# Reading a nanobody interface with MraZ, swap by swap

The target is the transcriptional regulator MraZ from Bacillota: MLVGKYQNSIDAKGRMIVPAKFRDELGQKCIVSKAIDKCLEIHPMSEWERFMEKLSKLPTADPKARQLARHFYASAVEGEIDKQGRLTLPQELREYANIGKDLVTVGSYEKIEVWSKEEWDSSENTKEMDPSQLAESMMNYDF

The starting nanobody, numbered sequentially along its chain: EVQLVESGGGLVQAGGSLRLSCVASGITSSINAMAWYRQPPGNERDWVATIFLSSTFYADSVKGRFTVSRDNAKNTLYLQMNSLEPEDTATYYCWDLLTEIWGQGTLVTVSS

Predicted complex (target, then binder):
């Protein structure tokens, strides 16, 4: 279970320190991919397996489902957390998420989100709905 | 342009084994993101297994019985199917996750 928010930075080689609490939950190998939002996702291998199963069950005749699945498959790389607890974020992924130096790392239960500080602050300042309105709008969805 | 050609299907008794092959041509490295799907008679295509990067993933219905593997030198994806059941009867397709190319399919019939 991945929860909590941490601030961190990325080094000149594109490596971030993974918060120690998240390292135990991630294990040594993980998957890094684009998120739907302008951020990155880091998945434990077991959660990636579940996620890929969900994507594989989407109807292949539906172009939107294929586009969604390709968004994740085409961006995904295997990551390995080194002895110093660092994980490399590839340049293409850093460009997608507008990652420069400062990061916000957020546990989202099944995965970790990695945001540039700027993108995180922007997303928090431009929310159109409060949580109660969001919950109401989602009442009819069940995946 | 990528082309995928499946082979190895046929008629087999329940409890038997088959190995399917999917040869990829016209591409350099696409076999790192490939999947097997199957279409039972009169039904929609169902996901079977995926090989992605260095990892493999399986539908619950085939875990422990089916193994996906690859031979990069031959640009060939394999599906080893053991302990086959009549419910495994289907046309099996390979699918390139990135180019979205299907193969033509190979029929597997499992008799009781």
């Amino acid at each position: 279970m991945l929860v909590g928010k941490y601030q961190n930075s990325i080094d000149a080689k594109g490596r971030m320190i993974v918060p120690a609490k998240f390292r135990d939950e991630l294990g040594q190998k993980c998957i890094v991919s684009k998120a739907i939002d302008k951020c990155l996702e880091i998945h434990p291998m077991s959660e990636w397996e579940r996620f890929m199963e969900k994507l594989s069950k989407l109807p292949t005749a539906d172009p939107k489902a294929r586009q969604l699945a390709r968004h994740f498959y085409a961006s995904a790389v295997e990551g390995e957390i080194d002895k110093q607890g660092r994980l490399t974020l590839p340049q293409e992924l850093r460009e997608y998420a507008n990652i420069g130096k400062d990061l916000v790392t957020v546990g989202s239960y099944e995965k970790i989100e990695v945001w540039s500080k700027e993108e995180w602050d922007s997303s928090e300042n431009t929310k159109e709905m409060d949580p109660s309105q969001l919950a109401e709008s989602m009442m009819n969805y069940d995946f | 342009e990528v082309q995928l050609v499946e082979s190895g299907g046929g008629l087999v008794q329940a409890g038997g084994s088959l190995r399917l092959s999917c040869v990829a041509s016209g591409i350099t490295s696409s076999i790192n993101a490939m999947a097997w799907y199957r279409q039972p008679p009169g039904n929609e295509r169902d996901w079977v297994a995926t090989i992605f990067l260095s990892s493999t993933f399986y539908a619950d219905s085939v875990k422990g019985r089916f193994t996906v593997s690859r031979d990069n030198a031959k640009n060939t994806l394999y599906l080893q199917m053991n302990s086959l059941e009549p419910e495994d009867t289907a046309t099996y397709y390979c699918w390139d996750l990135l180019t979205e190319i299907w193969g033509q399919g190979t029929l597997v019939t499992v008799s009781s």

All structures and binding outcomes here are computed predictions, not measurements.

## 1. W95T

Problem: In the binder's CDR3 loop, W95 rests against target R66. What happens when it shrinks to threonine?

Solution: Predicted affinity rises, and this variant becomes the template, the design on which further swaps are made. T95 has no steady target contact. Binder W102 leaves target T60, while the backbone of binder Y58 gains a hydrogen bond to target E49. Removing the bulky ring may let the nanobody settle differently.

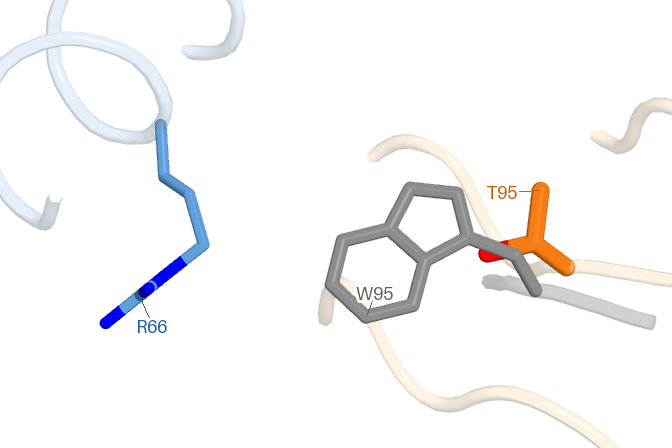
W95T beside target R66, with the old side chain gray, the new one orange and the target blue. These views use one predicted model apiece and draw its polar contacts as dashes; the text goes by what most predictions agree on, which may be fewer bonds.

## 2. S55E/L98E

Problem: S55 in CDR2 hydrogen-bonds to target K29 and E78, and L98 in CDR3 lies against target Y73 and A74. How do two glutamates fare here?

Solution: Predicted affinity falls sharply, and no reliable binding pose emerges. Repulsion from target E78 and the loss of a nonpolar contact are both plausible causes.

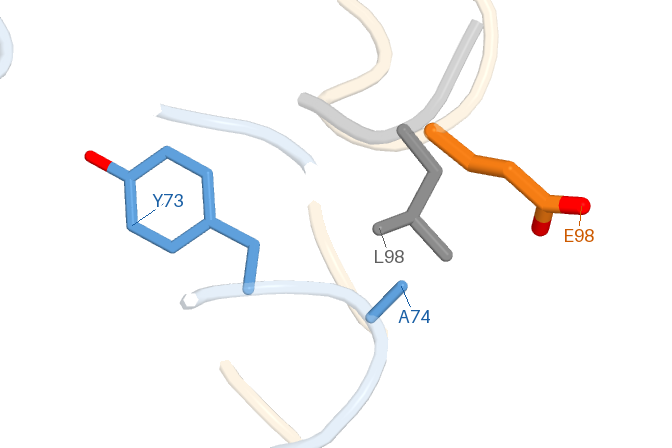
L98E, overlaid on the earlier design's pose, with target Y73 and A74.

## 3. L53I/S55I

Problem: In CDR2, L53 touches target V77 and E78, while S55 bonds to target K29 and E78. What if both become isoleucine?

Solution: The predicted loss is large. I53 only grazes target A76 and E78, and I55 meets target M45. Binder S54 also loses its bond to target K29. The new nonpolar contact probably cannot repay the lost packing and hydrogen bonds.

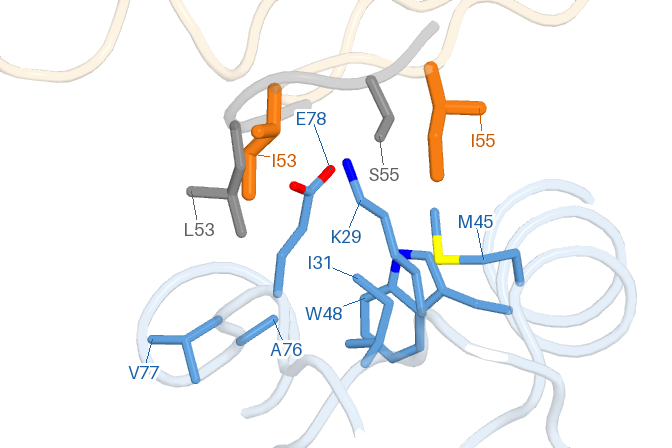
L53I/S55I with target residues including K29, M45, V77 and E78.

## 4. T99N

Problem: T99 in CDR3 has no lasting contact with the target. Does a swap to asparagine matter?

Solution: Predicted affinity falls. N99 finds no steady partner either, so the contacts do not explain the result.

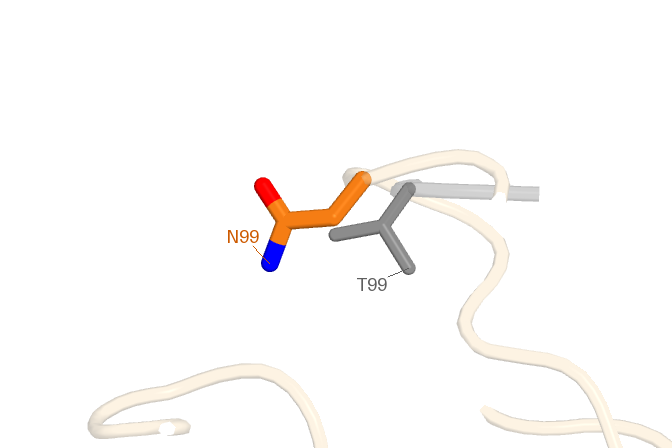
T99N, with no target residue near enough to draw.

## 5. T50V/S55N

Problem: In CDR2, T50 sits against target M52, and S55 bonds to target K29 and E78. What do valine and asparagine bring?

Solution: They bring a predicted loss. V50 still touches M52, and N55 bonds to E78 and reaches target M45. However, binder positions 54 and 55 both lose their bonds to K29, and binder Y58 loses its bond to target E49. This thinner polar network may be the cost.

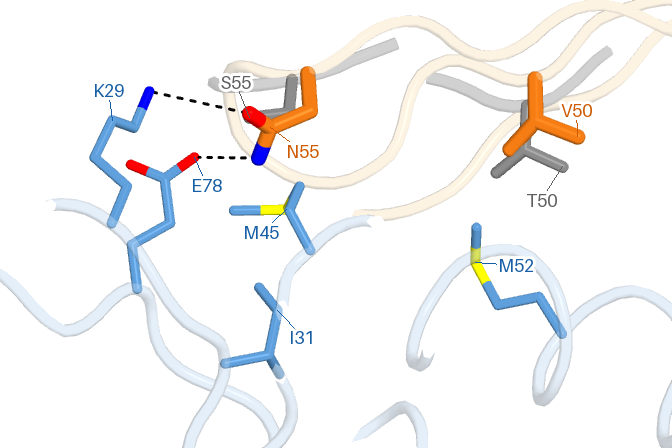
T50V/S55N with target K29, I31, M45, M52 and E78.

## 6. S54D/S55F

Problem: Both CDR2 serines hydrogen-bond to target K29 and E78. How does the loop respond to aspartate and phenylalanine?

Solution: Predicted affinity falls steeply, and the binder cannot be placed with confidence. An acid near E78 and a large ring in place of a serine could each disturb the loop.

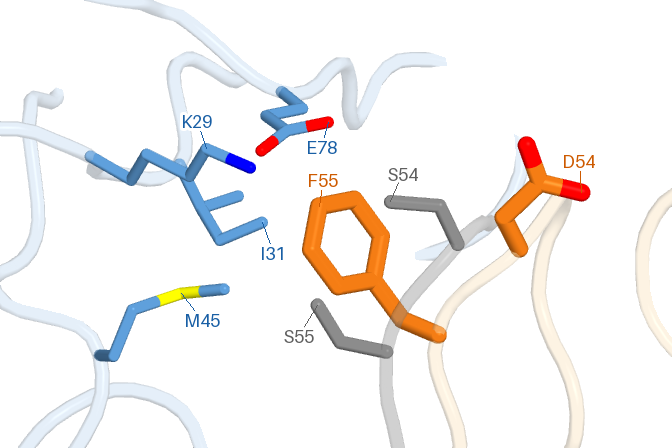
S54D/S55F with target K29, I31, M45 and E78.

## 7. F57I/T99N

Problem: F57 in CDR2 spreads over target M45, W48, E49 and M52, while binder T99 has no steady partner. What follows from pairing isoleucine at 57 with asparagine at 99?

Solution: A large predicted gain makes this the template. I57 contacts target E49, M52 and E53, further along the helix, and N99 touches target T60. In the binder's framework, Y37 bonds to the backbone of target S56 and W47 reaches target K57. Since T99N alone was unfavorable, the smaller residue at 57 may allow a new seating, though F57I is never tested alone.

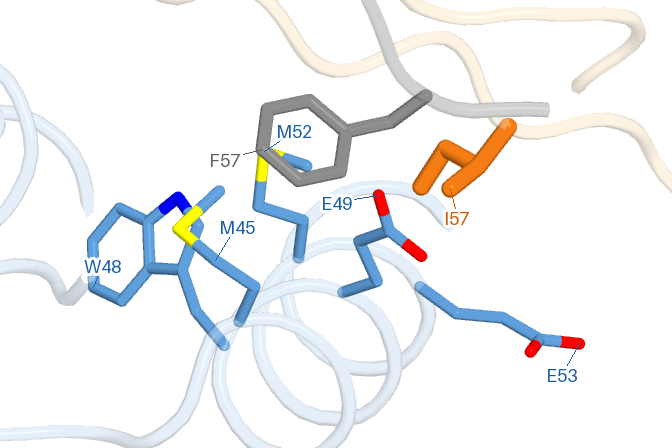
F57I with target M45, W48, E49, M52 and E53.

## 8. L97W/L98E

Problem: In CDR3, L97 touches target Y73, and L98 now lies against target A69 and R70. What is the effect of tryptophan and glutamate?

Solution: Predicted affinity falls. W97 covers target R66, A69 and Y73, but E98 only brushes target R70 and A74, forming no salt bridge. Losing the leucine's packing may outweigh anything the ring adds.

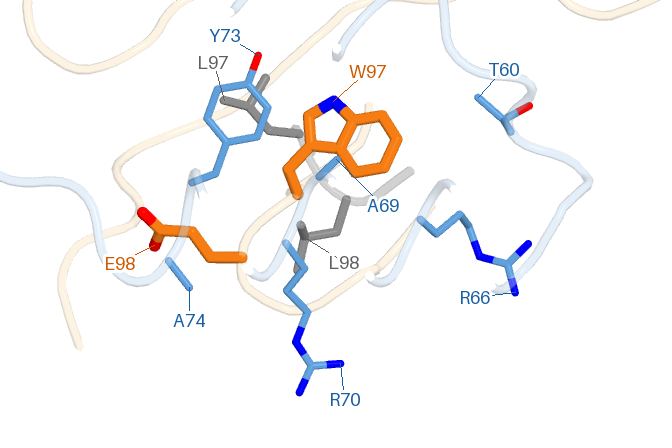
L97W/L98E with target residues including R66, A69, R70 and Y73.

## 9. L53P/S54D

Problem: Binder L53 leans on target E78, which binder S54 holds through both backbone and side chain. What happens with proline and aspartate?

Solution: There is a large predicted loss, with no trustworthy pose. Proline may distort CDR2, and aspartate may repel E78.

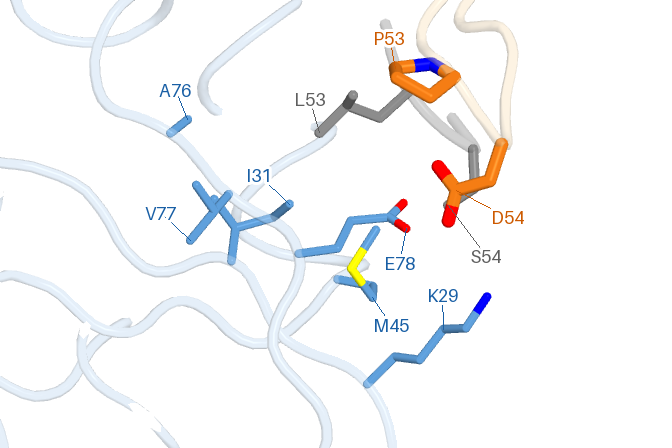
L53P/S54D, overlaid on the earlier design's pose, with target residues including K29, V77 and E78.

## 10. I57G/L98F

Problem: Binder I57 covers target E49, M52 and E53, and binder L98 meets target A69 and R70. What if the first becomes glycine and the second phenylalanine?

Solution: Predicted affinity falls a long way. F98 keeps both partners and adds target Y73, but G57 hardly reaches M52. Stripping the side chain from the helix face seems the likelier cause.

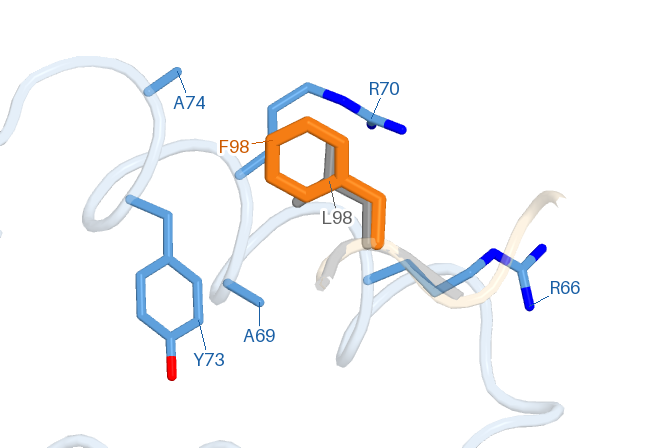
L98F with target R66, A69, R70, Y73 and A74.

## 11. S55I/E100T

Problem: Binder S55 now hydrogen-bonds to target E49, and E100 in CDR3 forms a salt bridge with target R70. How do isoleucine and threonine compare?

Solution: The variant shows a heavy predicted loss. I55 touches target I31, M45, E49 and M52, while T100 merely skims target R66. The added packing apparently cannot replace a hydrogen bond and a charge pair.

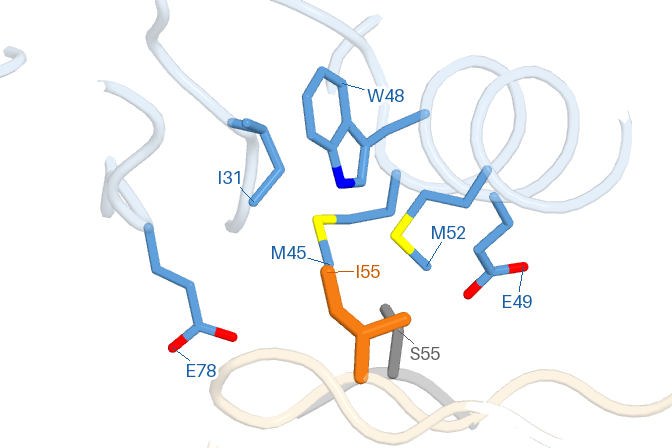
S55I with target residues including I31, M45, E49 and M52.

## 12. T28I

Problem: T28 in CDR1 makes no stable target contact. What does isoleucine change?

Solution: Predicted affinity holds about level, and the template stays. Binder L53 gains contact with target V77, but I28 has no steady partner, which probably explains the indifference.

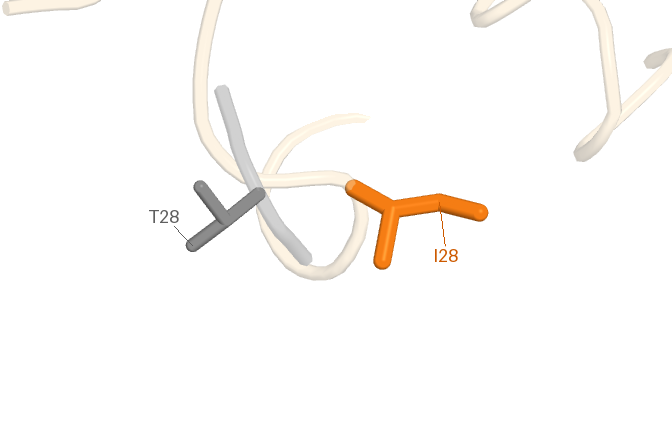
T28I, with the old binder overlaid on the new pose and no target residue near enough to draw.

## 13. S55R/I57F

Problem: Binder S55 bonds to target E49, and binder I57 rests on target E49, M52 and E53. What comes of arginine at 55 with phenylalanine restored at 57?

Solution: Predicted affinity falls markedly. R55 forms a salt bridge with target E78 but sits near the positive target K29. F57 returns to target W48, and binder W47 leaves target K57. Charge repulsion and a return toward the older seating may both contribute.

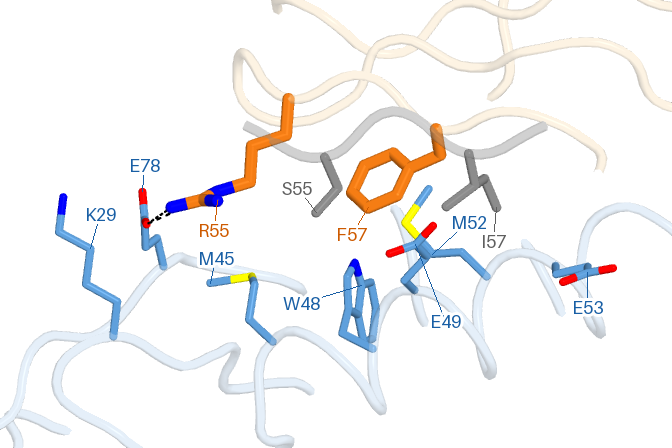
S55R/I57F with target residues including K29, W48, M52 and E78.

## 14. S54P

Problem: Binder S54 hydrogen-bonds to target E78 through its backbone and side chain. What does proline do here?

Solution: Predicted affinity is essentially unchanged, and the swap is not kept. P54 nestles against target M45 and E78, so packing or a stiffer loop may offset the missing bonds.

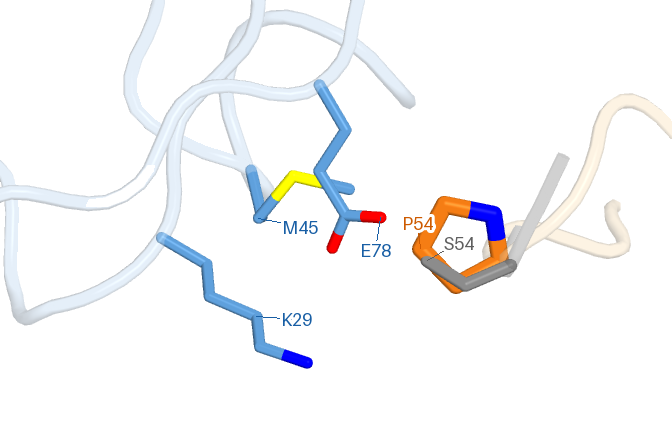
S54P with target K29, M45 and E78.

## 15. L53V/L98S

Problem: Binder L53 contacts target E78, and binder L98 contacts target A69 and R70. What if they shorten to valine and serine?

Solution: The result is a predicted loss. V53 bonds to E78 through its backbone, while S98 only grazes target A74. Serine is probably too small and polar to stand in for leucine.

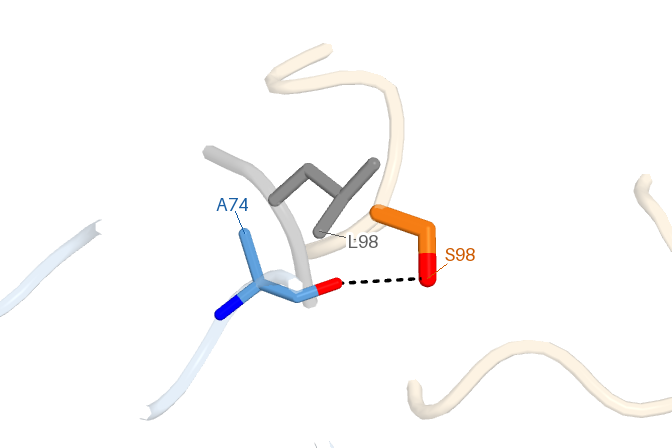
L98S beside target A74, with the old binder overlaid on the new pose.

## 16. S54W/L97E

Problem: Binder S54 bonds to target E78, and binder L97 lies against target Y73. How do tryptophan and glutamate fare?

Solution: Predicted affinity falls greatly, leaving no dependable pose. Tryptophan may crowd CDR2, and glutamate may be a poor partner for the Y73 ring.

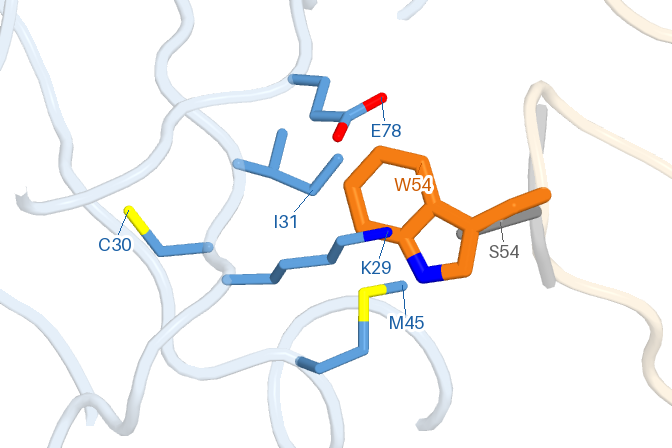
S54W with target K29, C30, I31, M45 and E78.

## 17. F52H/I57V

Problem: In CDR2, F52 sits among target W48, M52, Y73 and A76, and I57 covers target E49, M52 and E53. What happens with histidine and valine?

Solution: Predicted affinity rises, and both swaps enter the template. H52 still contacts W48, M52 and Y73, and adds hydrogen bonds to W48 and the Y73 backbone. V57 keeps the isoleucine's partners. A ring that both packs and bonds is a plausible reason, although neither swap is tested alone.

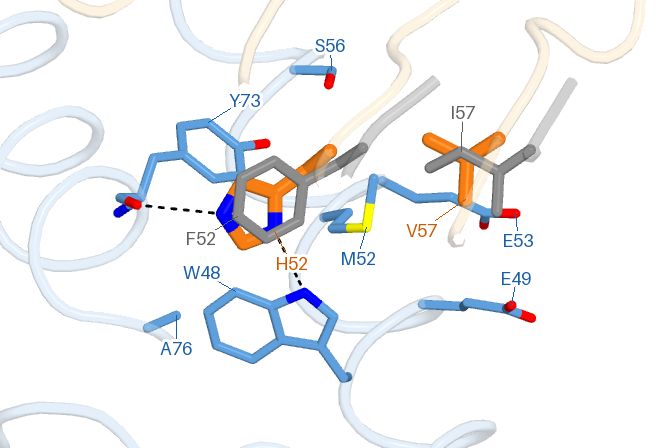
F52H/I57V with target residues including W48, E49, M52, E53 and Y73.

## The resulting design

The best design carries F52H/F57V/W95T/T99N, with a confidently modelled interface and a large predicted gain over the start: EVQLVESGGGLVQAGGSLRLSCVASGITSSINAMAWYRQPPGNERDWVATIHLSSTVYADSVKGRFTVSRDNAKNTLYLQMNSLEPEDTATYYCTDLLNEIWGQGTLVTVSS

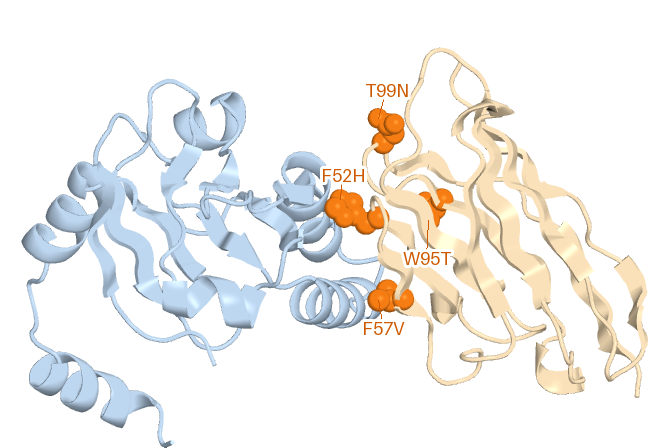
The whole final complex, with the target pale blue, the binder pale orange and the changed side chains as orange spheres.

## What MraZ wants from a binder

Along the target helix from W48 to E53, the predictions favor a ring that can hydrogen-bond at binder position 52 and a compact, branched nonpolar residue at 57. Binder Y37, W47 and T50 extend the interface over target S56, K57 and T60.

Near target E49 and E78, they favor keeping binder L53 and a small polar serine at 55. Position 54 accepts serine or proline. Every variant replacing S55 shows a predicted loss, though each also carries another swap.

Along the target helix from R66 to A74, they favor leucines at binder positions 97 and 98, glutamate at 100 to pair with an arginine, and threonine over tryptophan at 95.

On the evidence of paired swaps, the predictions disfavor new acids at binder positions 54, 55, 97 and 98, bulky residues at 54 and 55, and glycine at 57.